# Editing a minibinder against a polyketide cyclase/dehydrase

The starting design is a helical minibinder of 71 residues that rests its second and third helices against a polyketide cyclase/dehydrase from Solirubrobacterales.

Target sequence: MATRTVDVVRPCAASREAVWELLADVSTWTEWGLFDEARLETPGPDEPQGVGARRLLRTDRARNLDEIFVHEPPHRLAWLVIKGSLPVRNLRSEVQLTEIPGGTEIWWRYSYEPRIFGTAWILDRNLKLFLADATRRLAVRAETGAPAADDD

Starting binder: DALEKFLDLFREFVKEHEDDDLSEEEAAEEFFKLVDENFGDDDMDFFIANIGYFIELFVELYRAWKRRKRR

A model of the two together, with the target as the first chain:
Amino acid sequence: MATRTVDVVRPCAASREAVWELLADVSTWTEWGLFDEARLETPGPDEPQGVGARRLLRTDRARNLDEIFVHEPPHRLAWLVIKGSLPVRNLRSEVQLTEIPGGTEIWWRYSYEPRIFGTAWILDRNLKLFLADATRRLAVRAETGAPAADDD
Amino acid sequence: DALEKFLDLFREFVKEHEDDDLSEEEAAEEFFKLVDENFGDDDMDFFIANIGYFIELFVELYRAWKRRKRR
């Protein structure tokens, strides 16, 4: 089974630094994100939330422990899901922030290998929906200082 | 609810494929297409949000059904 990738791209009216402050601080993820619990489990050896940092992220539906392997402020953050709820291998995520006229372009992606061959298309759909919602919530929080409302 | 619909579709799926010898992979691909075709928006939203659970459930049910079928 080949590696699969899904992503979203969304413009945001906030500065790259404003978006980065939210994205790179896992403690904010319960405020703008989709998580019931989000905390630093193990600090990184150099930067507490930098490379090597491990984070716990939980909803009533999913529980992930991940580890930061790219931390390039203010524009690039990537992590590997070490333990997770989806039936996948090598699940990793990356966010890149690029300055654009009027704000920041957020590019958020996942890549993974399905554990159960033939389920890839629905896993892609699941991850794409999560990415779209998470990216929207990050953008709105950065733009307004307040959490996004749920859609419909 | 979405779980009840899932189980109903699974029962229909195995009945339709009783004489087929589909691999787990082939069965998963066909079954989840059937779910996509039959679920309304609200049930699909719940299903997608809980896809890890439903994939594991399908695998457990299908493996149990194949063991019973093969004796």

On binder helix 2, Glu25 meets target Phe117 and Gly118, Phe32 lies against target Thr119 and Trp121, and Asp36 forms a salt bridge with target Arg125. On helix 3, Phe47, Ile48 and Ile51 gather around target Ile122, while Ala49 and Asn50 touch target Arg61.

All structures and outcomes here are computed rather than measured, with each effect judged by comparing modelled interfaces. Each trial edits the reference, meaning the best design so far. Residues belong to the binder unless marked as the target's.

## Contacts with the target's loops

Trial 1. What's the binding verdict on Asn50→Lys?

Prediction: Indifferent, with no real change. Both side chains lie against target Arg61 from helix 3. Lysine brings a positive charge near another, but its flexible chain may let the charges stay apart. Asn50 is retained.

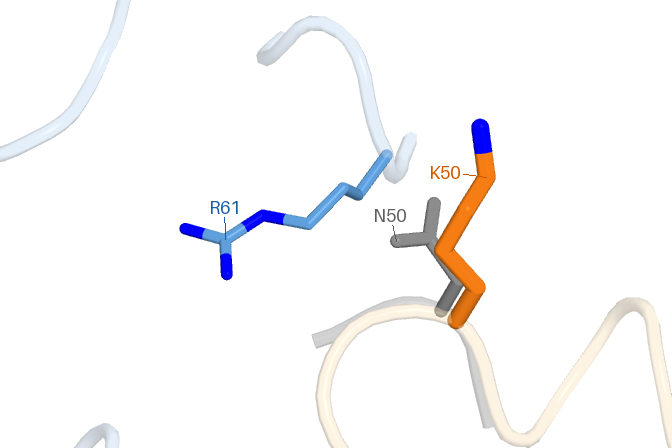
Asn50→Lys beside target Arg61, with the old side chain in gray, the new one in orange and target residues in blue. Only one of the repeated predictions is pictured each time, with dashes for its possible hydrogen bonds; a bond that most other predictions lack is treated as absent in the text.

Trial 2. After Glu25→Arg, how well does this binder bind?

Prediction: Probably less well than before. Glutamate on helix 2 rests against target Phe117 and Gly118, whereas the arginine variant cannot be placed reliably on the target. The edit reverses a charge and lengthens the side chain, but there are no dependable new contacts to explain the loss. Glu25 stays.

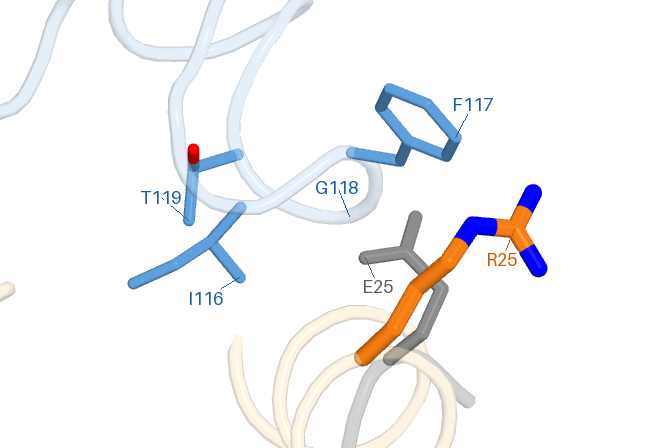
Glu25→Arg with target Ile116, Phe117, Gly118 and Thr119.

## Helix 3 and the target's helical face

Trial 3. Would Asp45→Arg/Phe46→Tyr/Ile48→Ala be considered an affinity-maturing change?

Prediction: Yes, it matures affinity by a large margin, and this becomes the reference. Neither Asp45 nor Phe46 has a stable partner on the target. Arg45 forms a salt bridge with target Asp133, touches target Leu34 and hydrogen bonds to the backbone of target Asp150, although it also approaches the positive target Arg137. Tyr46 hydrogen bonds to target Asp60 and Arg61.

Ala48 still touches target Asn126, but gives up a backbone hydrogen bond there and the contact with target Leu129. The binder shifts, and Ala49 reaches target Phe130. The new polar contacts plausibly help, though this trial alone cannot divide the credit.

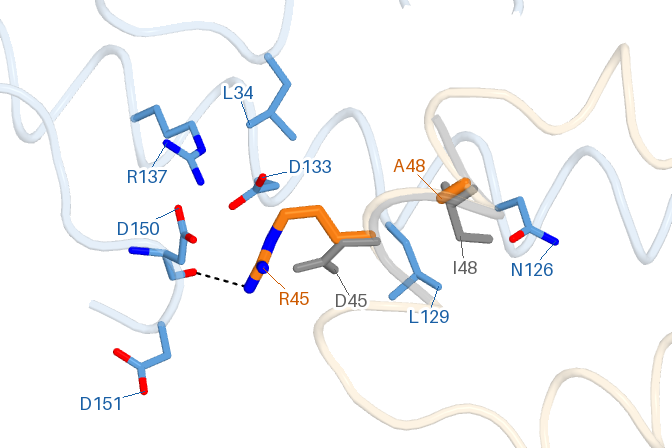
Asp45→Arg/Ile48→Ala near target Leu34, Asn126, Asp133 and Asp150, with the old binder laid onto the new pose.

Trial 4. What's the binding verdict on Asp36→Leu/Phe47→Arg/Tyr53→Ile?

Prediction: Unfavorable, with weaker binding. Leu36 touches target Trp121 and Arg125 but cannot keep aspartate's salt bridge to the latter, which now pairs with binder Asp41. Arg47 leaves phenylalanine's place against target Asn126 and only grazes target Asp60. Ile53 meets target Arg61, as tyrosine does. The changes at 36 and 47 are both plausible causes, and the reference stands.

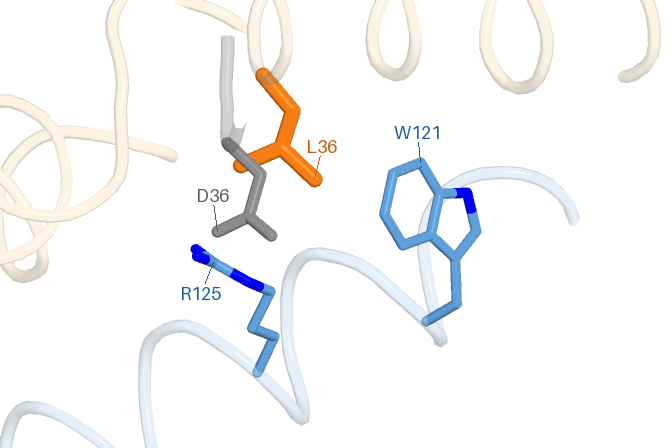
Asp36→Leu beside target Trp121 and Arg125.

## Around target Trp121 and the nearby loops

Trial 5. After Ala28→Met/Phe32→Leu, how well does this binder bind?

Prediction: Probably far less well than before. On helix 2, position 28 trades a faint contact with target Ile122 for faint ones with target Ile116 and Thr119. Leu32 keeps phenylalanine's partners, target Trp121 and Ile122, but may cover them less well without an aromatic ring. Arg45 and Ile55 also lose some packing. Neither edit is isolated, and neither is kept.

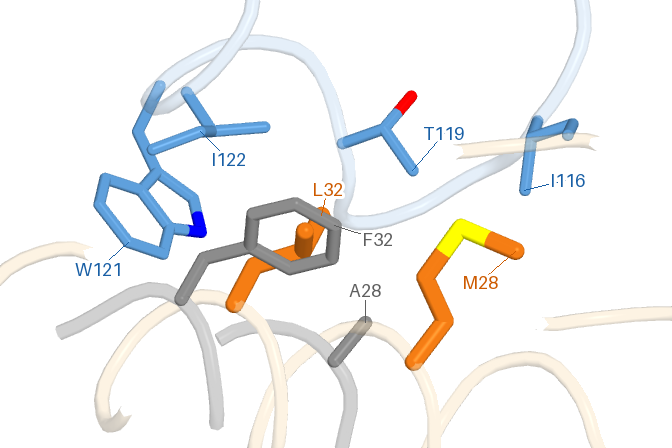
Ala28→Met/Phe32→Leu among target Ile116, Thr119, Trp121 and Ile122.

Trial 6. Would Glu56→Ile count as an affinity-maturing change?

Prediction: Yes, it matures affinity, and Ile56 joins the reference. In the preceding design, this helix 3 glutamate only brushes target Pro87, Arg115 and Ile116. Isoleucine makes similarly light contact with target Ser85, while Asp36 loses some packing against target Arg125. Removing a poorly paired charge near nonpolar residues may help, but the contacts do not clearly explain the gain.

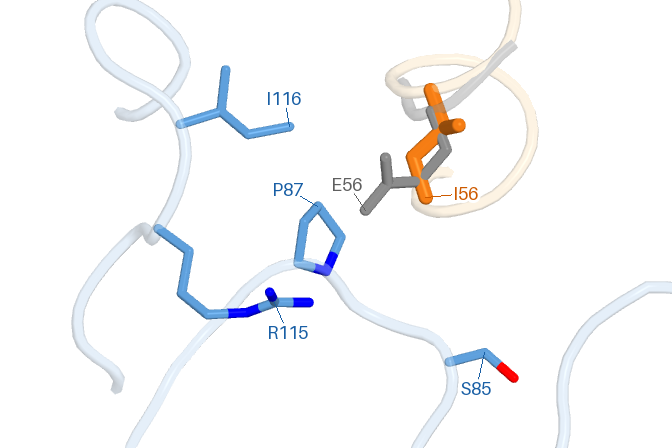
Glu56→Ile with target Ser85, Pro87, Arg115 and Ile116.

Trial 7. What's the binding verdict on Lys33→Gln?

Prediction: Indifferent, with binding essentially unchanged. Lysine on helix 2 lies along target Trp121, and glutamine only skims it. Loosening this contact and removing the charge appear to cost little. The reference keeps Lys33.

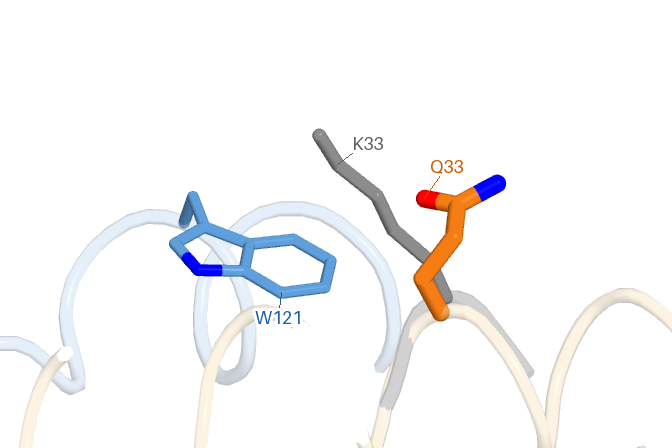
Lys33→Gln next to target Trp121.

Trial 8. After Lys33→Ile/Phe47→Arg, how well does this binder bind?

Prediction: Probably much less well than before, so both edits are dropped. Ile33 preserves the contact with target Trp121. Arg47, however, exchanges packing against target Asn126 for a position near the like charge of target Arg125. Repulsion could contribute here, and both variants carrying Arg47 fare worse, but that edit is not tested alone.

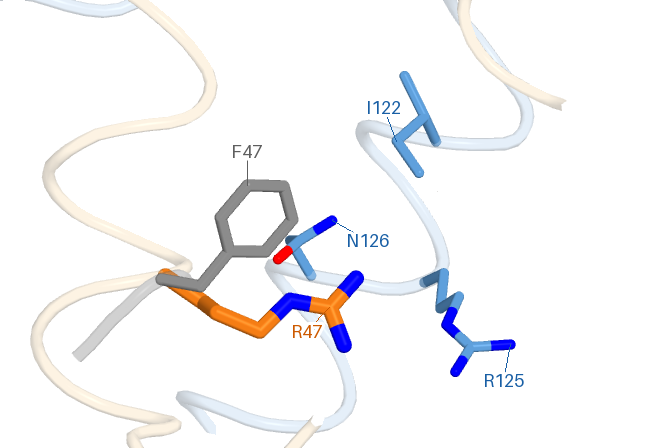
Phe47→Arg near target Ile122, Arg125 and Asn126.

## Facing target Asp60 and Asp133

Trial 9. Would Tyr46→His be considered an affinity-maturing change?

Prediction: No, it erodes affinity. Tyrosine on helix 3 both rests against target Asp60 and hydrogen bonds to it. Histidine keeps the packing but loses the bond, probably because its shorter side chain cannot put a donor where tyrosine's hydroxyl sits. Tyr46 remains.

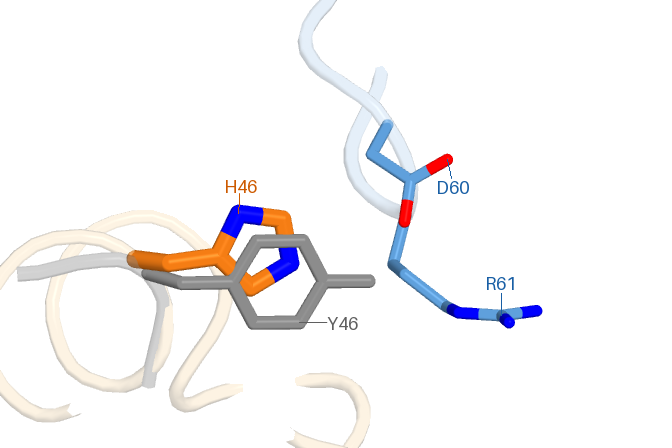
Tyr46→His beside target Asp60 and Arg61.

Trial 10. What's the binding verdict on Leu3→Val/Glu25→Arg/Ala49→Ile?

Prediction: Unfavorable, as binding weakens. Position 3 on helix 1 hardly reaches target Arg61 with either residue, and Arg25 here keeps the contacts with target Phe117 and Gly118. Ile49 touches target Leu34, Thr59 and Phe130, but alanine's backbone hydrogen bond to target Thr59 disappears. Extra bulk may disturb that close approach, although Glu25→Arg is already unfavorable alone. None of the edits is kept.

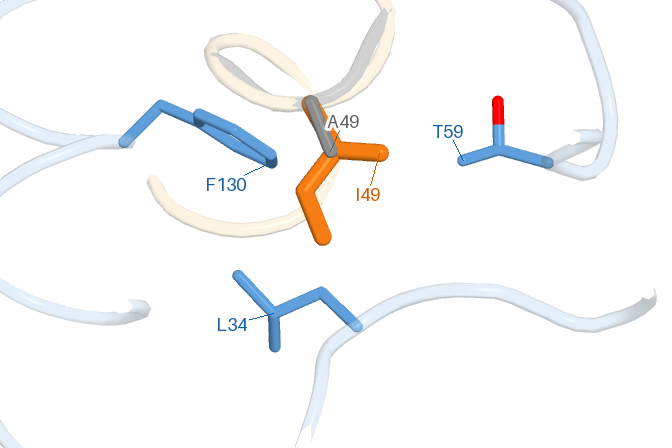
Ala49→Ile among target Leu34, Thr59 and Phe130.

Trial 11. After Arg45→Asp, how well does this binder bind?

Prediction: Probably far less well than before. Restoring the starting residue removes the contact with target Leu34 and the salt bridge to target Asp133, leaving two negative charges close together. This single reversal supports Arg45 as an important part of the gain in trial 3, despite the nearby positive charges of target Arg136 and Arg137. Arg45 stays.

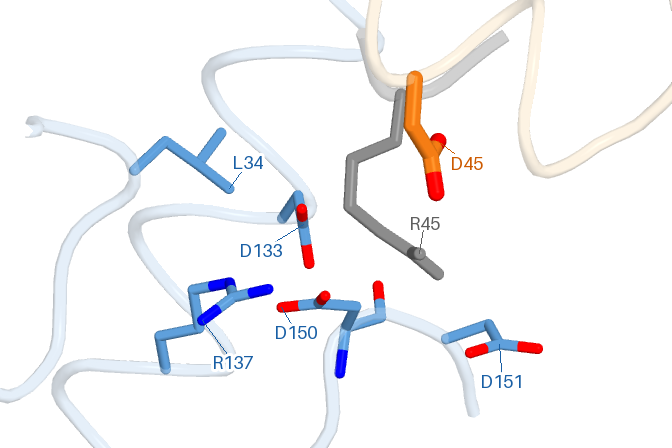
Arg45→Asp with target Leu34, Asp133, Arg137, Asp150 and Asp151.

Trial 12. Does Tyr46→Ser mature affinity?

Prediction: No, it erodes affinity, and the reference holds. Serine makes no lasting contact with the target, losing both the packing and the hydrogen bond at target Asp60. New contacts from Leu3 to target Arg61 and from Asn50 to the backbone of target Ala62 do not compensate. Together with the histidine result, this suggests that position 46 needs reach as well as a polar group.

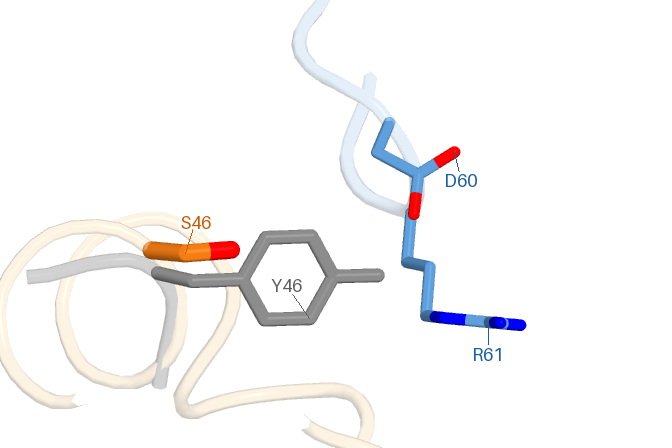
Tyr46→Ser beside target Asp60 and Arg61.

Trial 13. What's the binding verdict on Arg45→Glu?

Prediction: Strongly unfavorable, with much weaker binding. Glutamate is long enough to keep touching target Leu34, and it even forms a salt bridge with target Arg137. Yet it replaces the bridge to target Asp133 with a meeting of like charges. Both acidic replacements fare badly, which suggests that complementing target Asp133 matters more. Arginine is retained.

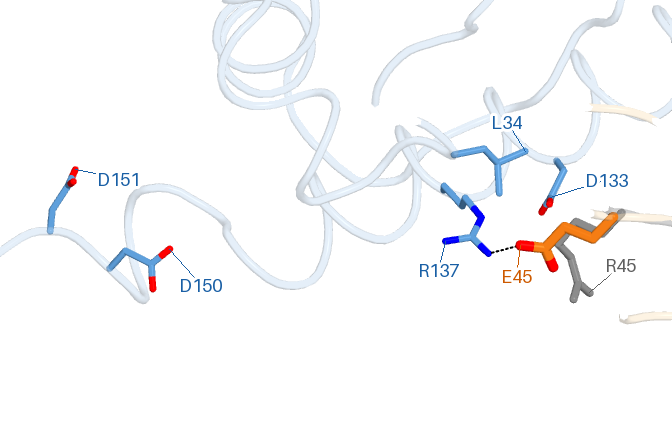
Arg45→Glu with target Leu34, Asp133, Arg137, Asp150 and Asp151.

## Around target Ile122 and Asn126

Trial 14. After Ile51→Val/Ile55→Thr, how well does this binder bind?

Prediction: Probably far less well than before. Both edits shrink side chains on helix 3. Val51 still meets target Asn126 but no longer reaches target Ile122. Thr55 keeps target Ile122 and Leu123 as partners and adds a hydrogen bond to target Asn126, while losing target Pro87. The new bond apparently cannot repay the reduced hydrophobic coverage, though the two edits' shares are unknown. Both isoleucines stay.

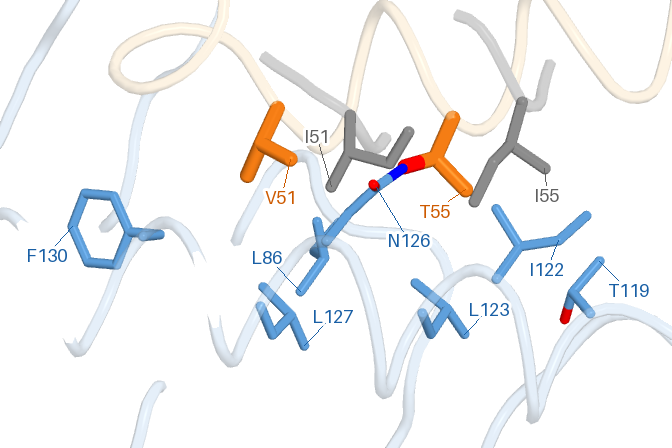
Ile51→Val/Ile55→Thr near target Leu86, Ile122, Leu123 and Asn126.

Trial 15. Would Lys33→Met/Ala48→Pro be considered an affinity-maturing change?

Prediction: No, it erodes affinity sharply, and the pair is discarded. Methionine touches target Trp121 as lysine does. Position 48 moves from target Asn126 to target Leu86, Leu127 and Phe130, and Arg45 loses its salt bridge to target Asp133. Proline restricts the backbone and lacks an amide hydrogen, so it may reseat this part of helix 3 at the expense of that bridge.

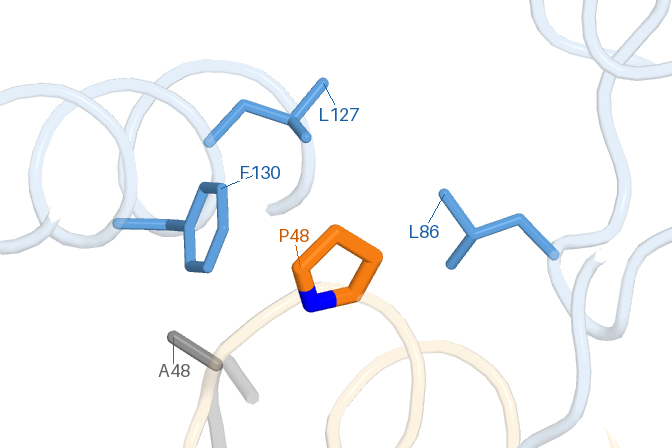
Ala48→Pro near target Leu86, Leu127 and Phe130, with the old binder laid onto the new pose.

## Helix 2 and its neighbors on helix 3

Trial 16. What's the binding verdict on Ala28→Tyr/Asp36→Gln/Tyr53→Glu?

Prediction: Unfavorable, with far weaker binding. In the reference, Ala28 lightly touches target Ile122, Asp36 pairs with target Arg125, and Tyr53 leans on and hydrogen bonds to target Arg61. The variant has no trustworthy bound arrangement, so its contacts cannot be read. Crowding by Tyr28 and loss of the charge at 36 are possible causes only. The reference is unchanged.

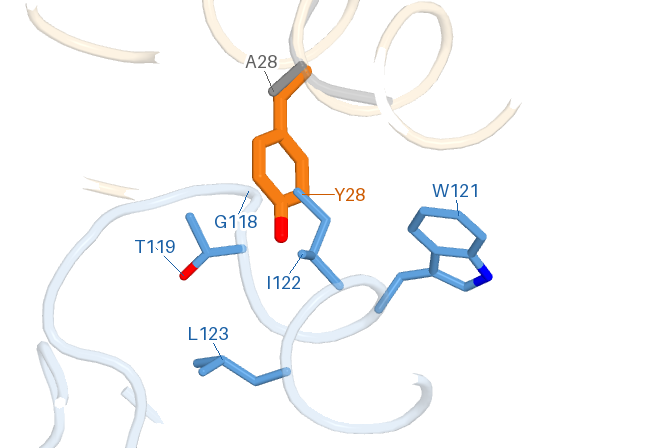
Ala28→Tyr near target Gly118, Thr119, Trp121 and Ile122, with the variant laid onto the earlier design's pose.

Trial 17. After Lys33→Glu, how well does this binder bind?

Prediction: Probably about as well as before. Glutamate takes over lysine's contact with target Trp121, and Asp36 gains packing against target Arg125. Positive, neutral and negative residues give similar outcomes at 33, so charge seems unimportant there. Lys33 is carried forward.

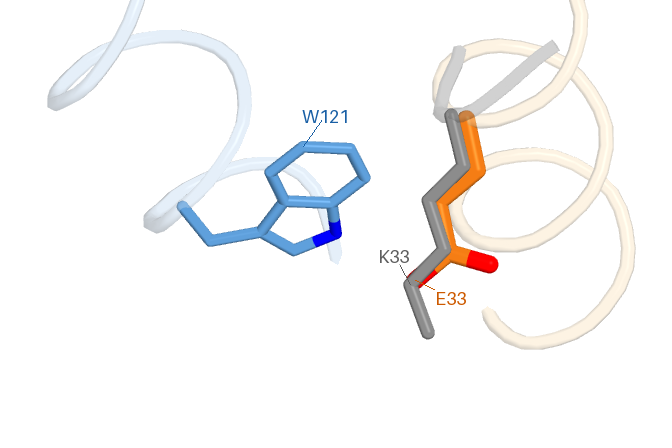
Lys33→Glu next to target Trp121.

Trial 18. Would Ala28→Ile count as an affinity-maturing change?

Prediction: Yes, it matures affinity, and Ile28 enters the reference. Alanine scarcely reaches target Ile122, whereas isoleucine settles against target Thr119. Tyr46 also gains a hydrogen bond to target Arg61. A compact, branched hydrophobic side chain probably fills space that alanine leaves open. Methionine and tyrosine appear here only alongside other edits, so their poor outcomes set no firm size limit.

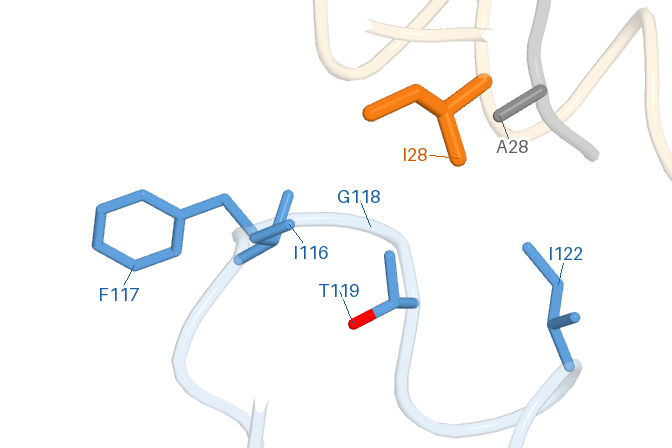
Ala28→Ile among target Ile116, Phe117, Gly118, Thr119 and Ile122.

Trial 19. What's the binding verdict on Phe47→Leu/Val59→Leu?

Prediction: Favorable, with stronger binding, and both helix 3 edits are kept. Leu47 touches target Asn126 more lightly than phenylalanine does, while the longer Leu59 turns valine's marginal contact with target Ile116 into real packing. Ile28 also switches from target Thr119 to target Ile122. Better hydrophobic coverage is a reasonable explanation, but neither leucine can be credited separately.

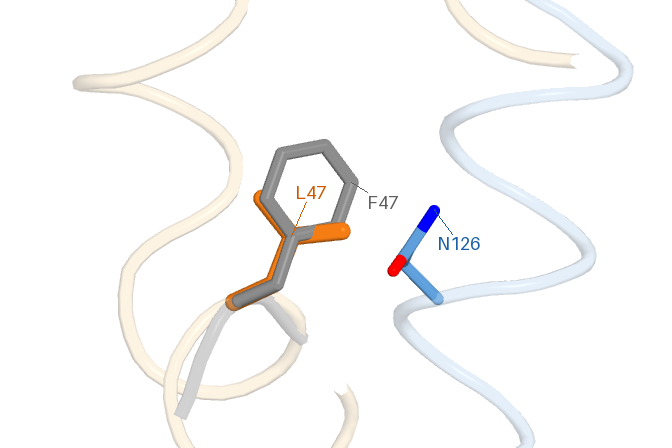
Phe47→Leu beside target Asn126.

## The interface as a whole

The best design comes from trial 19 and is predicted to bind far better than the start, with a confidently modelled interface. It carries Ala28→Ile/Asp45→Arg/Phe46→Tyr/Phe47→Leu/Ile48→Ala/Glu56→Ile/Val59→Leu.

Final binder: DALEKFLDLFREFVKEHEDDDLSEEEAIEEFFKLVDENFGDDDMRYLAANIGYFIILFLELYRAWKRRKRR

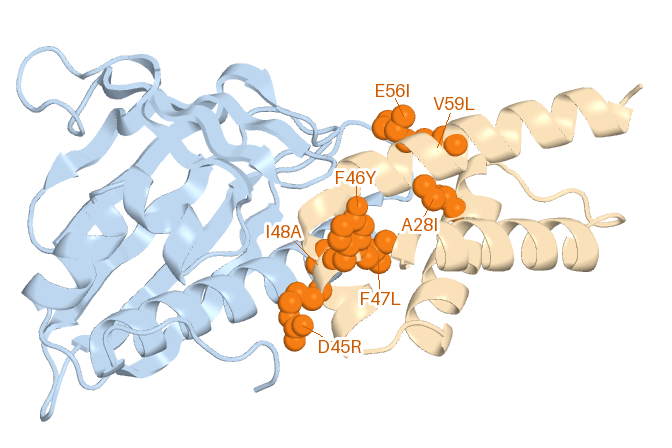
The whole final complex, with the target in pale blue, the binder in pale orange and side chains that differ from the start as orange spheres.

The predictions favor a binder that covers the target's hydrophobic surface around Ile116, Trp121, Ile122 and Leu123 and adds well-matched polar contacts beside it. Single edits give the clearest support for arginine at 45 facing target Asp133, tyrosine at 46 reaching target Asp60, and isoleucines at 28 and 56. Combined edits suggest keeping aromatic Phe32, hydrophobic Ile51 and Ile55, leucines at 47 and 59, small residues at 48 and 49, and acidic Asp36 opposite target Arg125. Positions 33 and 50 tolerate the polar replacements tried.

The predictions disfavor an acid at 45, a shorter polar residue at 46 and arginine at 25. With less certainty about the individual edits, they also argue against arginine at 47, proline at 48, and smaller or more polar side chains at 51 and 55.